A protein surface that mixes oily side chains with positive charges poses a double problem. A partner must cover the nonpolar patches closely while accommodating charged groups that are costly to remove from water. The site considered here, on an SCP2 domain-containing protein from Bordetella, is such a surface: its largely helical face sets methionines and leucines among arginines and lysine. The partner is a 75-residue minibinder. All structures and binding effects described here are predicted by computation, and none has been measured.

Target sequence: MPCRVVPNTPAIFCHGKRAMFFEDIERIRSALQRSGRKYLTPRLEAVLGTVYQLKRGEESVYLCVEPSMAVRKHAHRPHCTIELGAPDWDTVLSGERSIMSKVLAGKCGFLKHERRYIMHFSMLLQAVLLEEKQ

Starting binder sequence: DIEELLDEFEEDFDSEEDLDEEELLEVLDKLYKLFEKVMDKLDKDTSRRIVRRVFRRMWKIFRRILKKLMRARRQ

Structure prediction before any mutation:
Amino acid sequence: MPCRVVPNTPAIFCHGKRAMFFEDIERIRSALQRSGRKYLTPRLEAVLGTVYQLKRGEESVYLCVEPSMAVRKHAHRPHCTIELGAPDWDTVLSGERSIMSKVLAGKCGFLKHERRYIMHFSMLLQAVLLEEKQ
Amino acid sequence: DIEELLDEFEEDFDSEEDLDEEELLEVLDKLYKLFEKVMDKLDKDTSRRIVRRVFRRMWKIFRRILKKLMRARRQ
Repeated sequence: MPCRVVPNTPAIFCHGKRAMFFEDIERIRSALQRSGRKYLTPRLEAVLGTVYQLKRGEESVYLCVEPSMAVRKHAHRPHCTIELGAPDWDTVLSGERSIMSKVLAGKCGFLKHERRYIMHFSMLLQAVLLEEKQ
Repeated sequence: DIEELLDEFEEDFDSEEDLDEEELLEVLDKLYKLFEKVMDKLDKDTSRRIVRRVFRRMWKIFRRILKKLMRARRQ
């Protein structure tokens, strides 16, 4: 599958001195790129090309879920926004807890049209993270 | 009834042996469909306690399928 270049890649967000949310998301993007295709089924394939805004406080990272698995600091009109506090992101990104467990616990809201996107991303991410721990 | 659908799904999955990778992915796709039905209930004032319980049970099944997939791939 050819890699798609996503326009509007941010050019100026390089002044952090330590792990930033962008770097955390880049790690899961790499895992998704390595292993995500193994868990695609017709239902997940139907939502490829979805742009997720992942939000931690004032930091937003945009992830396009497709064969390229592009990460950007800006995007027009993401399909789905997932906002969690830092401790909750830490447990999600480690694979300890799923995004859906946070939604059900009231830690993350969603709009009606976002339900499917959140669910599919949560499951895909969990599968990839579980495989990486094996 | 969500729990009844989940019972039927789990019985079908438990009765199947030696599923190969392609078959396990088909089972996974069916589980994705069941999750979509559970998500639909979140907006309809169904007891959140019941929805959380069903989700936990489905999540355990999800992990079982994933482990079987990983085993099947280690050929």

In the starting model, the binder's second helix runs past the target's Thr41, Arg43, Arg115, Arg116 and Met119. Its third helix stretches from the target's Leu104, across Met123, to Tyr39 and Lys38. Each mutant is made from, and compared with, the baseline, meaning the best design up to that point. Mutations always refer to the binder.

## Methionine at position 55

Phe55Met decreases predicted affinity. Like the phenylalanine in helix 3, the methionine lies against the target's Met100 and Leu104, but a flexible chain may cover them less well than a flat ring. Contacts elsewhere also lapse, including the salt bridge from binder Asp43 to target Arg115. The starting design remains the baseline.

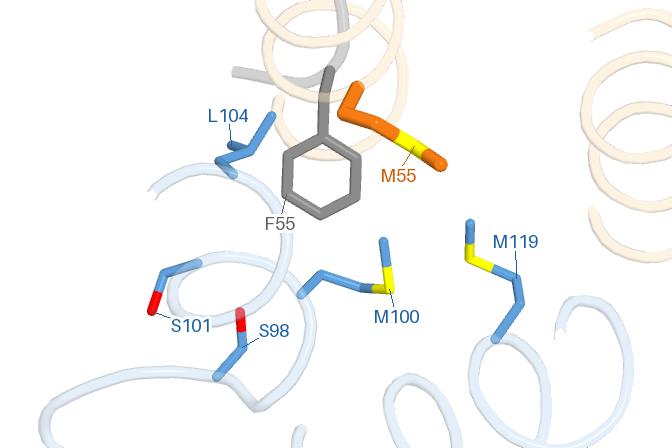
Phe55Met near target Met100, Leu104 and Met119, with the old side chain in gray, the new one in orange and target residues in blue. Dashes in these pictures mark polar contacts in a single prediction; some don't hold up in repeat predictions, and the text doesn't count them.

## Lysine at position 52

With Arg52Lys, predicted affinity is essentially unchanged. The arginine, in helix 3, touches the target's Leu104 and donates a hydrogen bond to its backbone. Lysine keeps the touch and loses the bond, which suggests that this bond adds little, perhaps because water can take its place. The mutation is not retained.

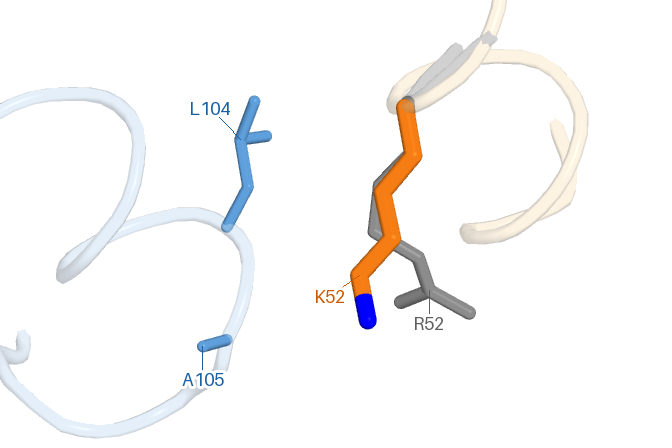
Arg52Lys beside target Leu104 and Ala105.

## Smaller side chains at 62 and 69

Phe62Leu/Leu69Ala brings a large decrease in predicted affinity. Both mutations trim helix 3. Leu62 still meets the target's Met123 but no longer Gln126, and Ala69 gives up the leucine's contact with target Tyr39. Nearby, binder Arg73 loses its hydrogen bond to the backbone of target Lys38. This end of the interface may have loosened, although the pair cannot show which mutation is responsible. Both are discarded.

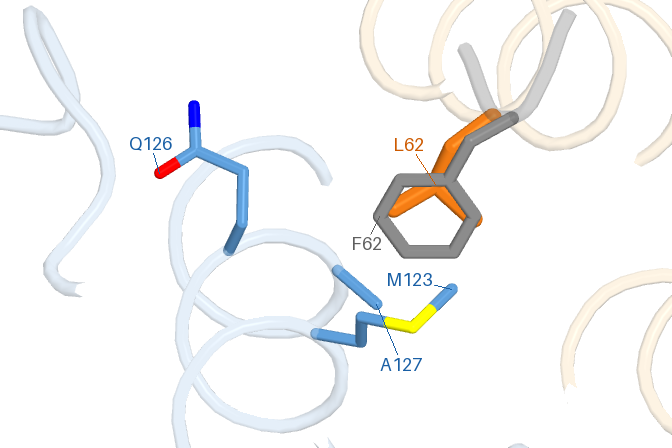
Phe62Leu with target Met123, Gln126 and Ala127.

## Lysine at position 73

Predicted affinity decreases with Arg73Lys. Near the end of helix 3, the arginine rests against the target's Lys38 and hydrogen-bonds to its backbone. Lysine stays in contact without forming that bond, and binder Phe62 also parts from target Gln126. Since the charge is the same, arginine's reach and broader hydrogen-bonding group probably matter more here than at position 52. Arg73 stays.

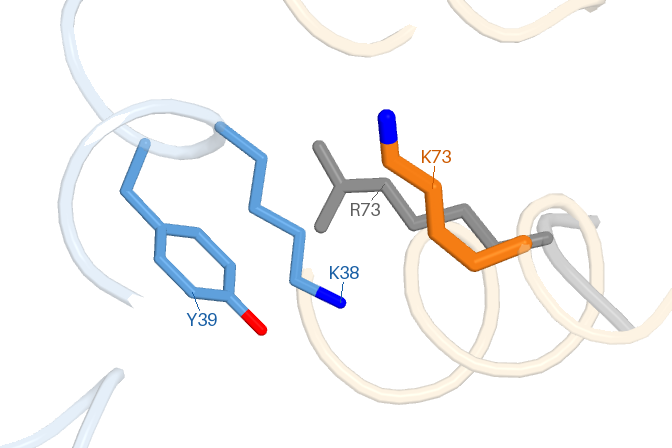
Arg73Lys next to target Lys38 and Tyr39.

## Tyrosine at 29, glutamate at 73

Asp29Tyr/Arg73Glu also decreases predicted affinity. In helix 2, Asp29 hydrogen-bonds to the target's Thr41 and the backbone of Arg43, and forms a salt bridge with the Arg43 side chain. Tyrosine merely leans on Arg43 and Leu44. Glu73 exchanges the backbone bond to target Lys38 for a salt bridge, but sits near the like-charged target Glu131. The new ion pair apparently fails to repay the combined losses, and neither mutation is kept.

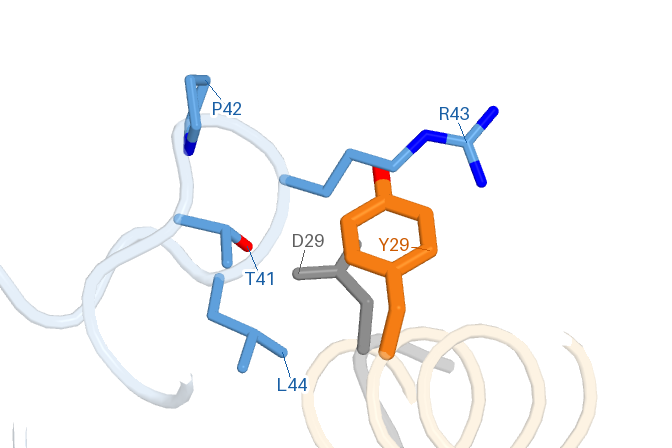
Asp29Tyr among target Thr41, Pro42, Arg43 and Leu44.

## Glutamate at 33, threonine at 55

Lys33Glu/Phe55Thr leaves predicted affinity about where it was. In helix 2, glutamate turns a like-charge encounter with the target's Arg43 into a salt bridge. Thr55 leaves target Met100 and touches Ser101 and Leu104, while binder Met39 and Val51 also close on Leu104. Better charge pairing or the repacking could offset the lost ring, but these effects are not separated. The baseline stands.

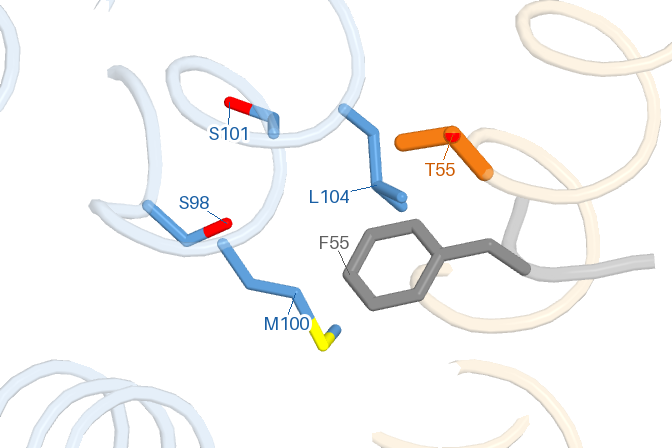
Phe55Thr near target Met100, Ser101 and Leu104.

## Tryptophan at 29, leucine at 62

For Asp29Trp/Phe62Leu, predicted affinity holds roughly steady. The binder shifts on the target, and Trp29 gives up the aspartate's bonds to target Thr41 and Arg43, instead lying against Thr41 and hydrogen-bonding to the Lys38 backbone. Leu62 keeps only target Met123. Binder Leu25 and Leu28 now reach target Tyr39, so the altered placement may compensate for what is lost. The pair is not adopted.

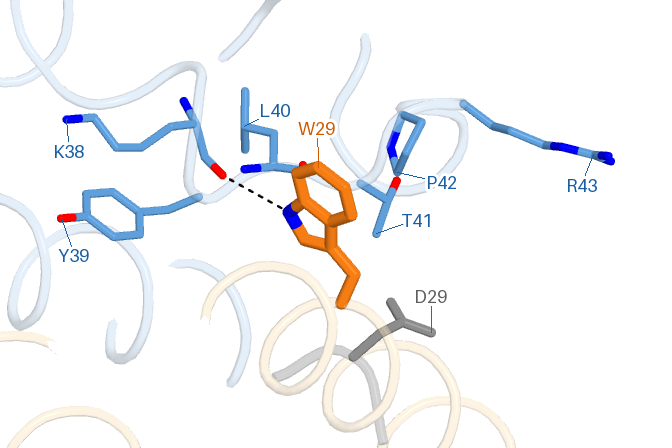
Asp29Trp alongside target Lys38, Tyr39, Thr41 and Arg43.

## Alanine at position 62

Phe62Ala makes no appreciable difference to predicted affinity. Alanine retains the target's Met123 and loses Gln126. The binder again shifts, bringing its Leu28 to Met123 and its Tyr32 to target His120, while the salt bridge from binder Asp29 to target Arg43 breaks. The ring thus seems dispensable when the binder can resettle. This casts suspicion on Leu69Ala in the earlier pair, without proving it. Phe62 remains.

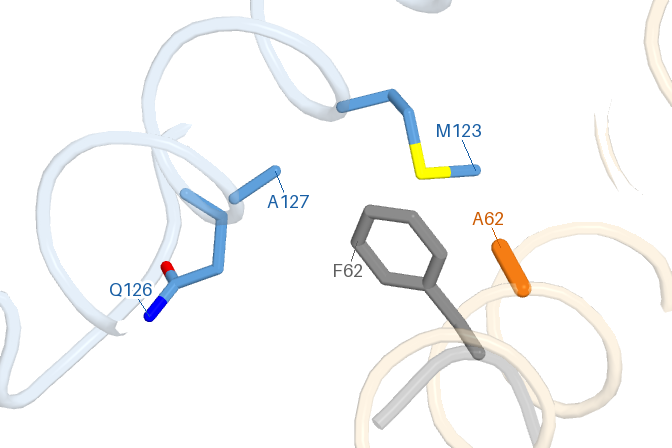
Phe62Ala facing target Met123, Gln126 and Ala127.

## Phenylalanine at 36, glutamate at 66

Predicted affinity decreases sharply for Glu36Phe/Leu66Glu. No reliable binding arrangement emerges, so only the old contacts can guide interpretation. Glu36, in helix 2, forms salt bridges with the target's Arg43 and Arg116 and a hydrogen bond with His120, none of which phenylalanine can reproduce. Leu66, in helix 3, sits among target Tyr39, Ala127 and Leu130, an unwelcoming place for a charge. Either mismatch could be damaging, and both mutations are dropped.

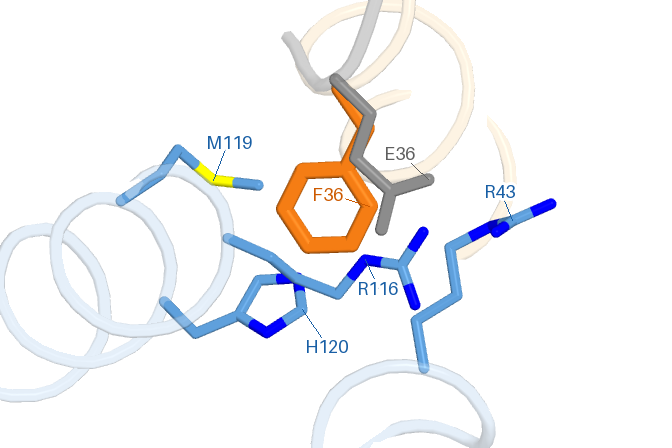
Glu36Phe laid onto the baseline's pose, with target Arg43, Arg116, Met119 and His120.

## Asparagine at 40, tryptophan at 62

Asp40Asn/Phe62Trp causes a large decrease in predicted affinity. Neutral Asn40, at the end of helix 2, loses the aspartate's salt bridge to the target's Arg115 and finds no lasting partner. Trp62 adds target Ala127 to the Met123 and Gln126 contacts, yet binder Glu36 and Met39 each lose part of their hold. The missing charge, the bulkier ring or both may unsettle helix 2. The baseline is unchanged.

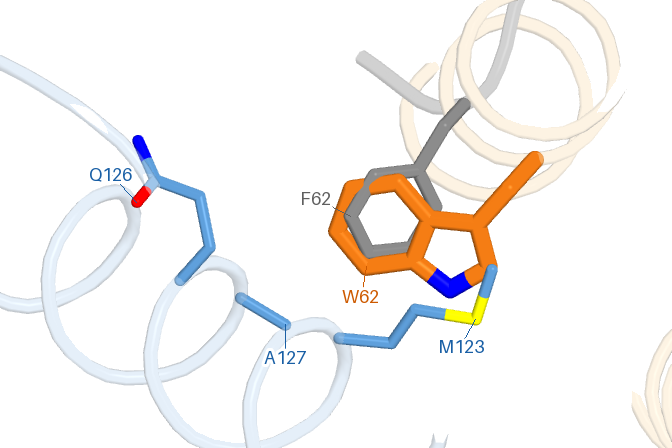
Phe62Trp against target Met123, Gln126 and Ala127.

## Arginine at 33, leucine at 62

Lys33Arg/Phe62Leu decreases predicted affinity. Arginine preserves the like-charge encounter with the target's Arg43, and the salt bridge from binder Asp29 to that residue disappears. Leu62 now has no persistent contact with the target. Because Phe62Leu was tolerated alongside Asp29Trp, its effect may depend on context, or Arg33 may carry the cost. Neither goes forward.

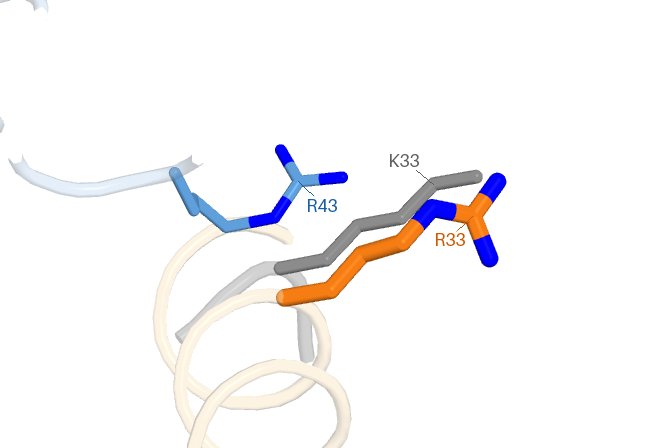
Lys33Arg beside target Arg43.

## Valine at 33, tyrosine at 62

Lys33Val/Phe62Tyr has little effect on predicted affinity. Valine removes the positive charge beside the target's Arg43 while staying in contact. Tyrosine keeps target Met123 and Gln126 and adds a hydrogen bond to the Met123 backbone, but binder Arg52 loses its bond to target Leu104. These exchanges yield no evident gain, and the pair is set aside.

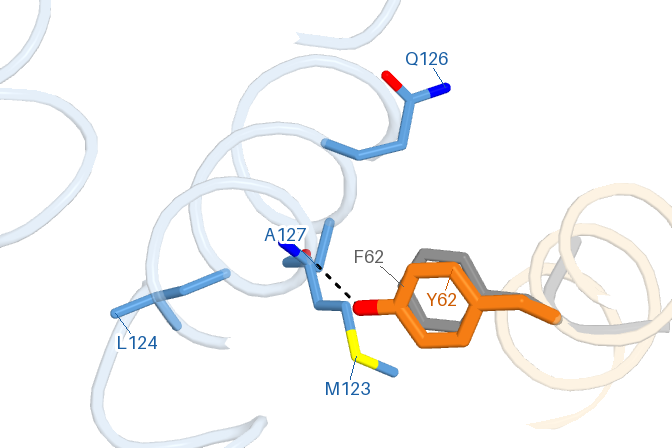
Phe62Tyr with target Met123, Leu124, Gln126 and Ala127.

## Phenylalanine at position 33

Predicted affinity stays about level with Lys33Phe. The ring lies against the target's Arg43, as the lysine did, without the like charge. This single mutation suggests that the repulsion is mild, perhaps because the acidic binder residues Asp29 and Glu36 flank it. Lys33 is kept.

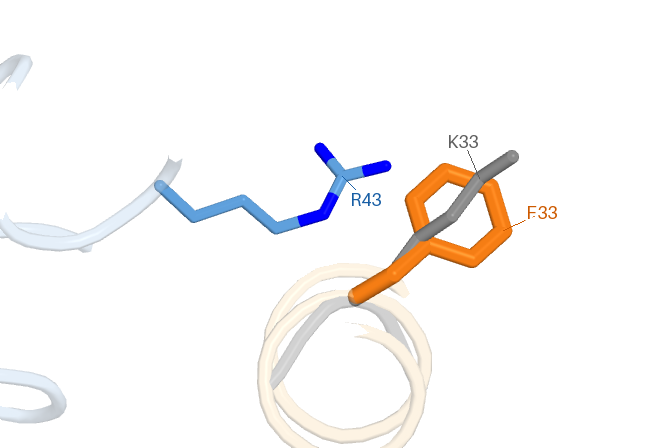
Lys33Phe next to target Arg43.

## Methionine at position 59

Trp59Met increases predicted affinity. The tryptophan in helix 3 spans the target's Ser98, Met123 and Gln126, whereas methionine touches only Met123. Its binder neighbors gain contacts, Phe55 with target Ser101 and Phe62 with target Ala127, although Leu66 and Met70 draw away from target Leu130. A slimmer, flexible side chain plausibly lets the helix seat better, even while touching less itself. This mutant becomes the baseline.

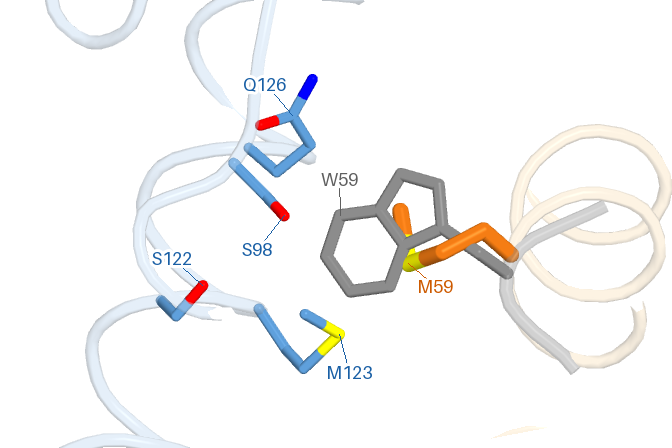
Trp59Met near target Ser98, Ser122, Met123 and Gln126.

## Glutamate at 40, histidine at 63

On the new baseline, Asp40Glu/Arg63His decreases predicted affinity steeply. Glu40 keeps the charge but loses the salt bridge to the target's Arg115, and binder Leu42, in the adjoining loop, leaves target Leu104 and Phe110. Position 63 in helix 3 is peripheral: arginine grazes target Leu130, and histidine grazes Gln126. The contacts therefore point toward position 40, where length may matter as well as charge, though it is not tested alone. Both mutations are discarded.

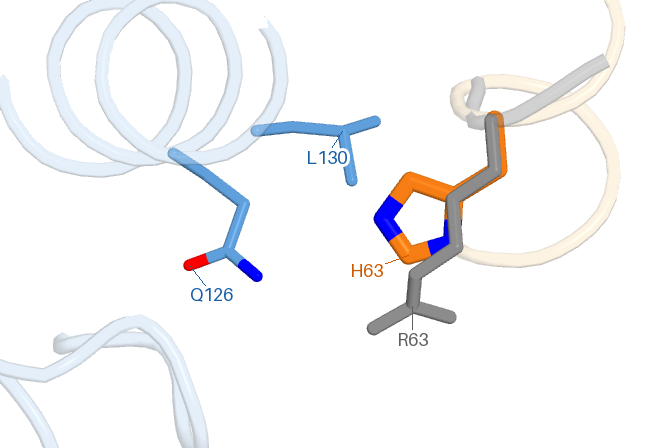
Arg63His near target Gln126 and Leu130.

## Aspartate at 36, glutamate at 42

A large decrease in predicted affinity follows Glu36Asp/Leu42Glu. The shorter Asp36 still pairs with the target's Arg116 but no longer reaches Arg43 or His120. Glu42 gains a salt bridge to target Arg115 while abandoning the leucine's nonpolar contacts with Leu104 and Phe110. Extra negative charge apparently cannot make up for the lost reach and hydrophobic cover together. The baseline holds.

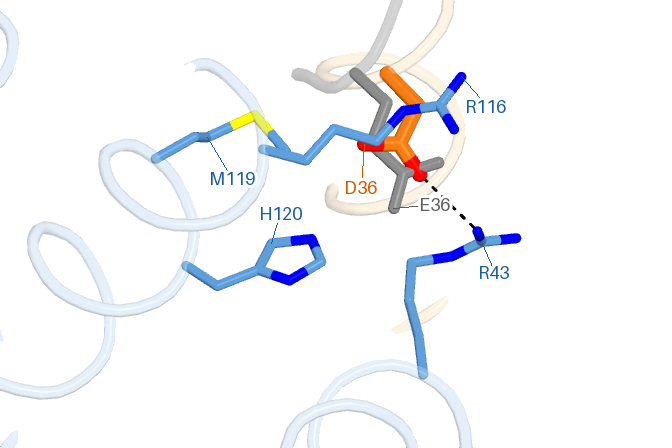
Glu36Asp among target Arg43, Arg116, Met119 and His120.

## Isoleucine at 34, methionine at 35

With Leu34Ile/Phe35Met, predicted affinity increases. Position 34 in helix 2 makes no lasting target contact before or after, and Met35 meets the target's Met119 and Met123 just as phenylalanine did. Binder Phe55 loses target Ser101, so the contacts do not explain the gain. Methionine may mold better to this patch, or isoleucine may adjust the binder's own packing. Both join Trp59Met in the baseline.

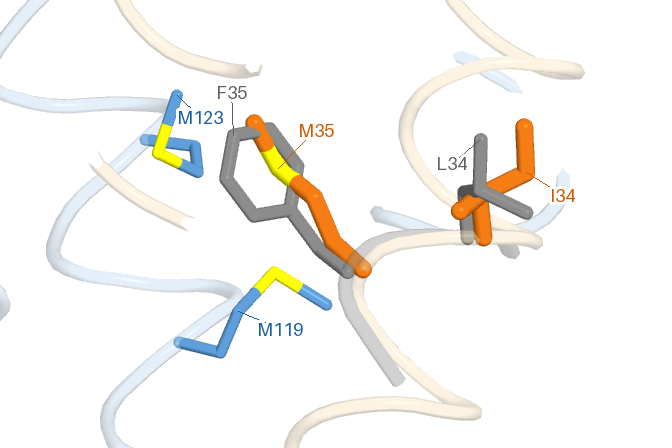
Leu34Ile/Phe35Met with target Met119 and Met123.

## Tyrosine at position 62

Phe62Tyr, now made alone, leaves predicted affinity much the same. Tyrosine again hydrogen-bonds to the backbone of the target's Met123, but gives up the phenylalanine's contacts with Gln126 and Ala127, while binder Met70 regains target Leu130. The new bond may only balance the lost packing and the cost of taking a hydroxyl out of water. It is not carried forward.

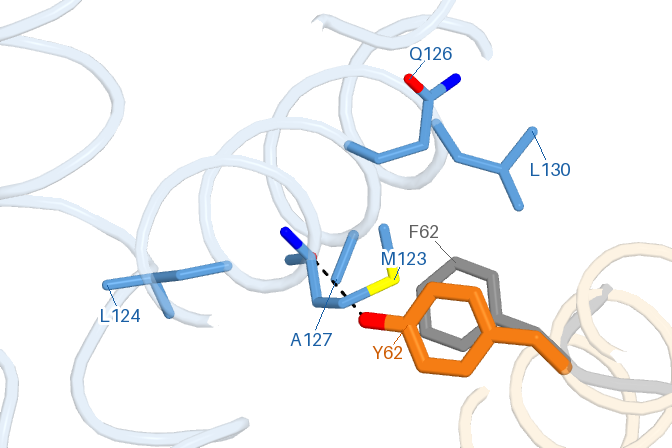
Phe62Tyr beside target Met123, Gln126, Ala127 and Leu130.

## What the target asks of a binder

The best design overall carries Leu34Ile/Phe35Met/Trp59Met. Its predicted affinity is higher than that of the starting design, and its interface is modelled with confidence.

Final binder sequence: DIEELLDEFEEDFDSEEDLDEEELLEVLDKLYKIMEKVMDKLDKDTSRRIVRRVFRRMMKIFRRILKKLMRARRQ

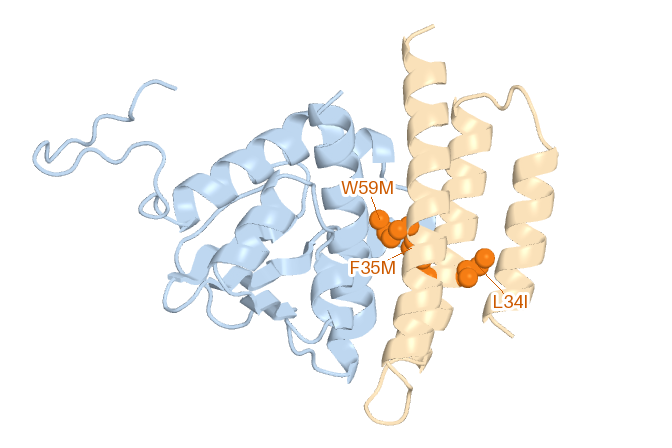
The final complex, with the target in pale blue, the binder in pale orange and side chains that differ from the start as orange spheres.

The predictions favor flexible nonpolar side chains over the target's Met119 and Met123. Methionine is preferred to tryptophan at binder position 59, and methionine at 35 is supported together with Ile34. Around this center, the favored design covers target Met100 and Leu104 with Phe55, Leu104 and Phe110 with Leu42, and Tyr39 with Leu66 and Leu69. Phe55 outperforms methionine, while support for the leucines comes from paired mutations.

At the target's basic residues, the predictions favor acids of the appropriate length. Binder Glu36 spans Arg43, Arg116 and His120. Asp40, also changed only in pairs, ends up bridging to Arg116 while its backbone bonds to Arg115. Asp29 fits Thr41 and Arg43, although a shifted binder can manage without it. Arginine is preferred at position 73, where it bonds to the backbone of target Lys38.

Binder positions 33, 52 and 62 accept some substitutions without predicted gain. The changes to avoid are those seen in the mutants with the lowest predicted affinity: replacing or resizing the acids at 36 and 40, putting charge at 42 or 66, and trimming 62 and 69 together. An added salt bridge or a larger ring is, by itself, no reason to expect tighter binding.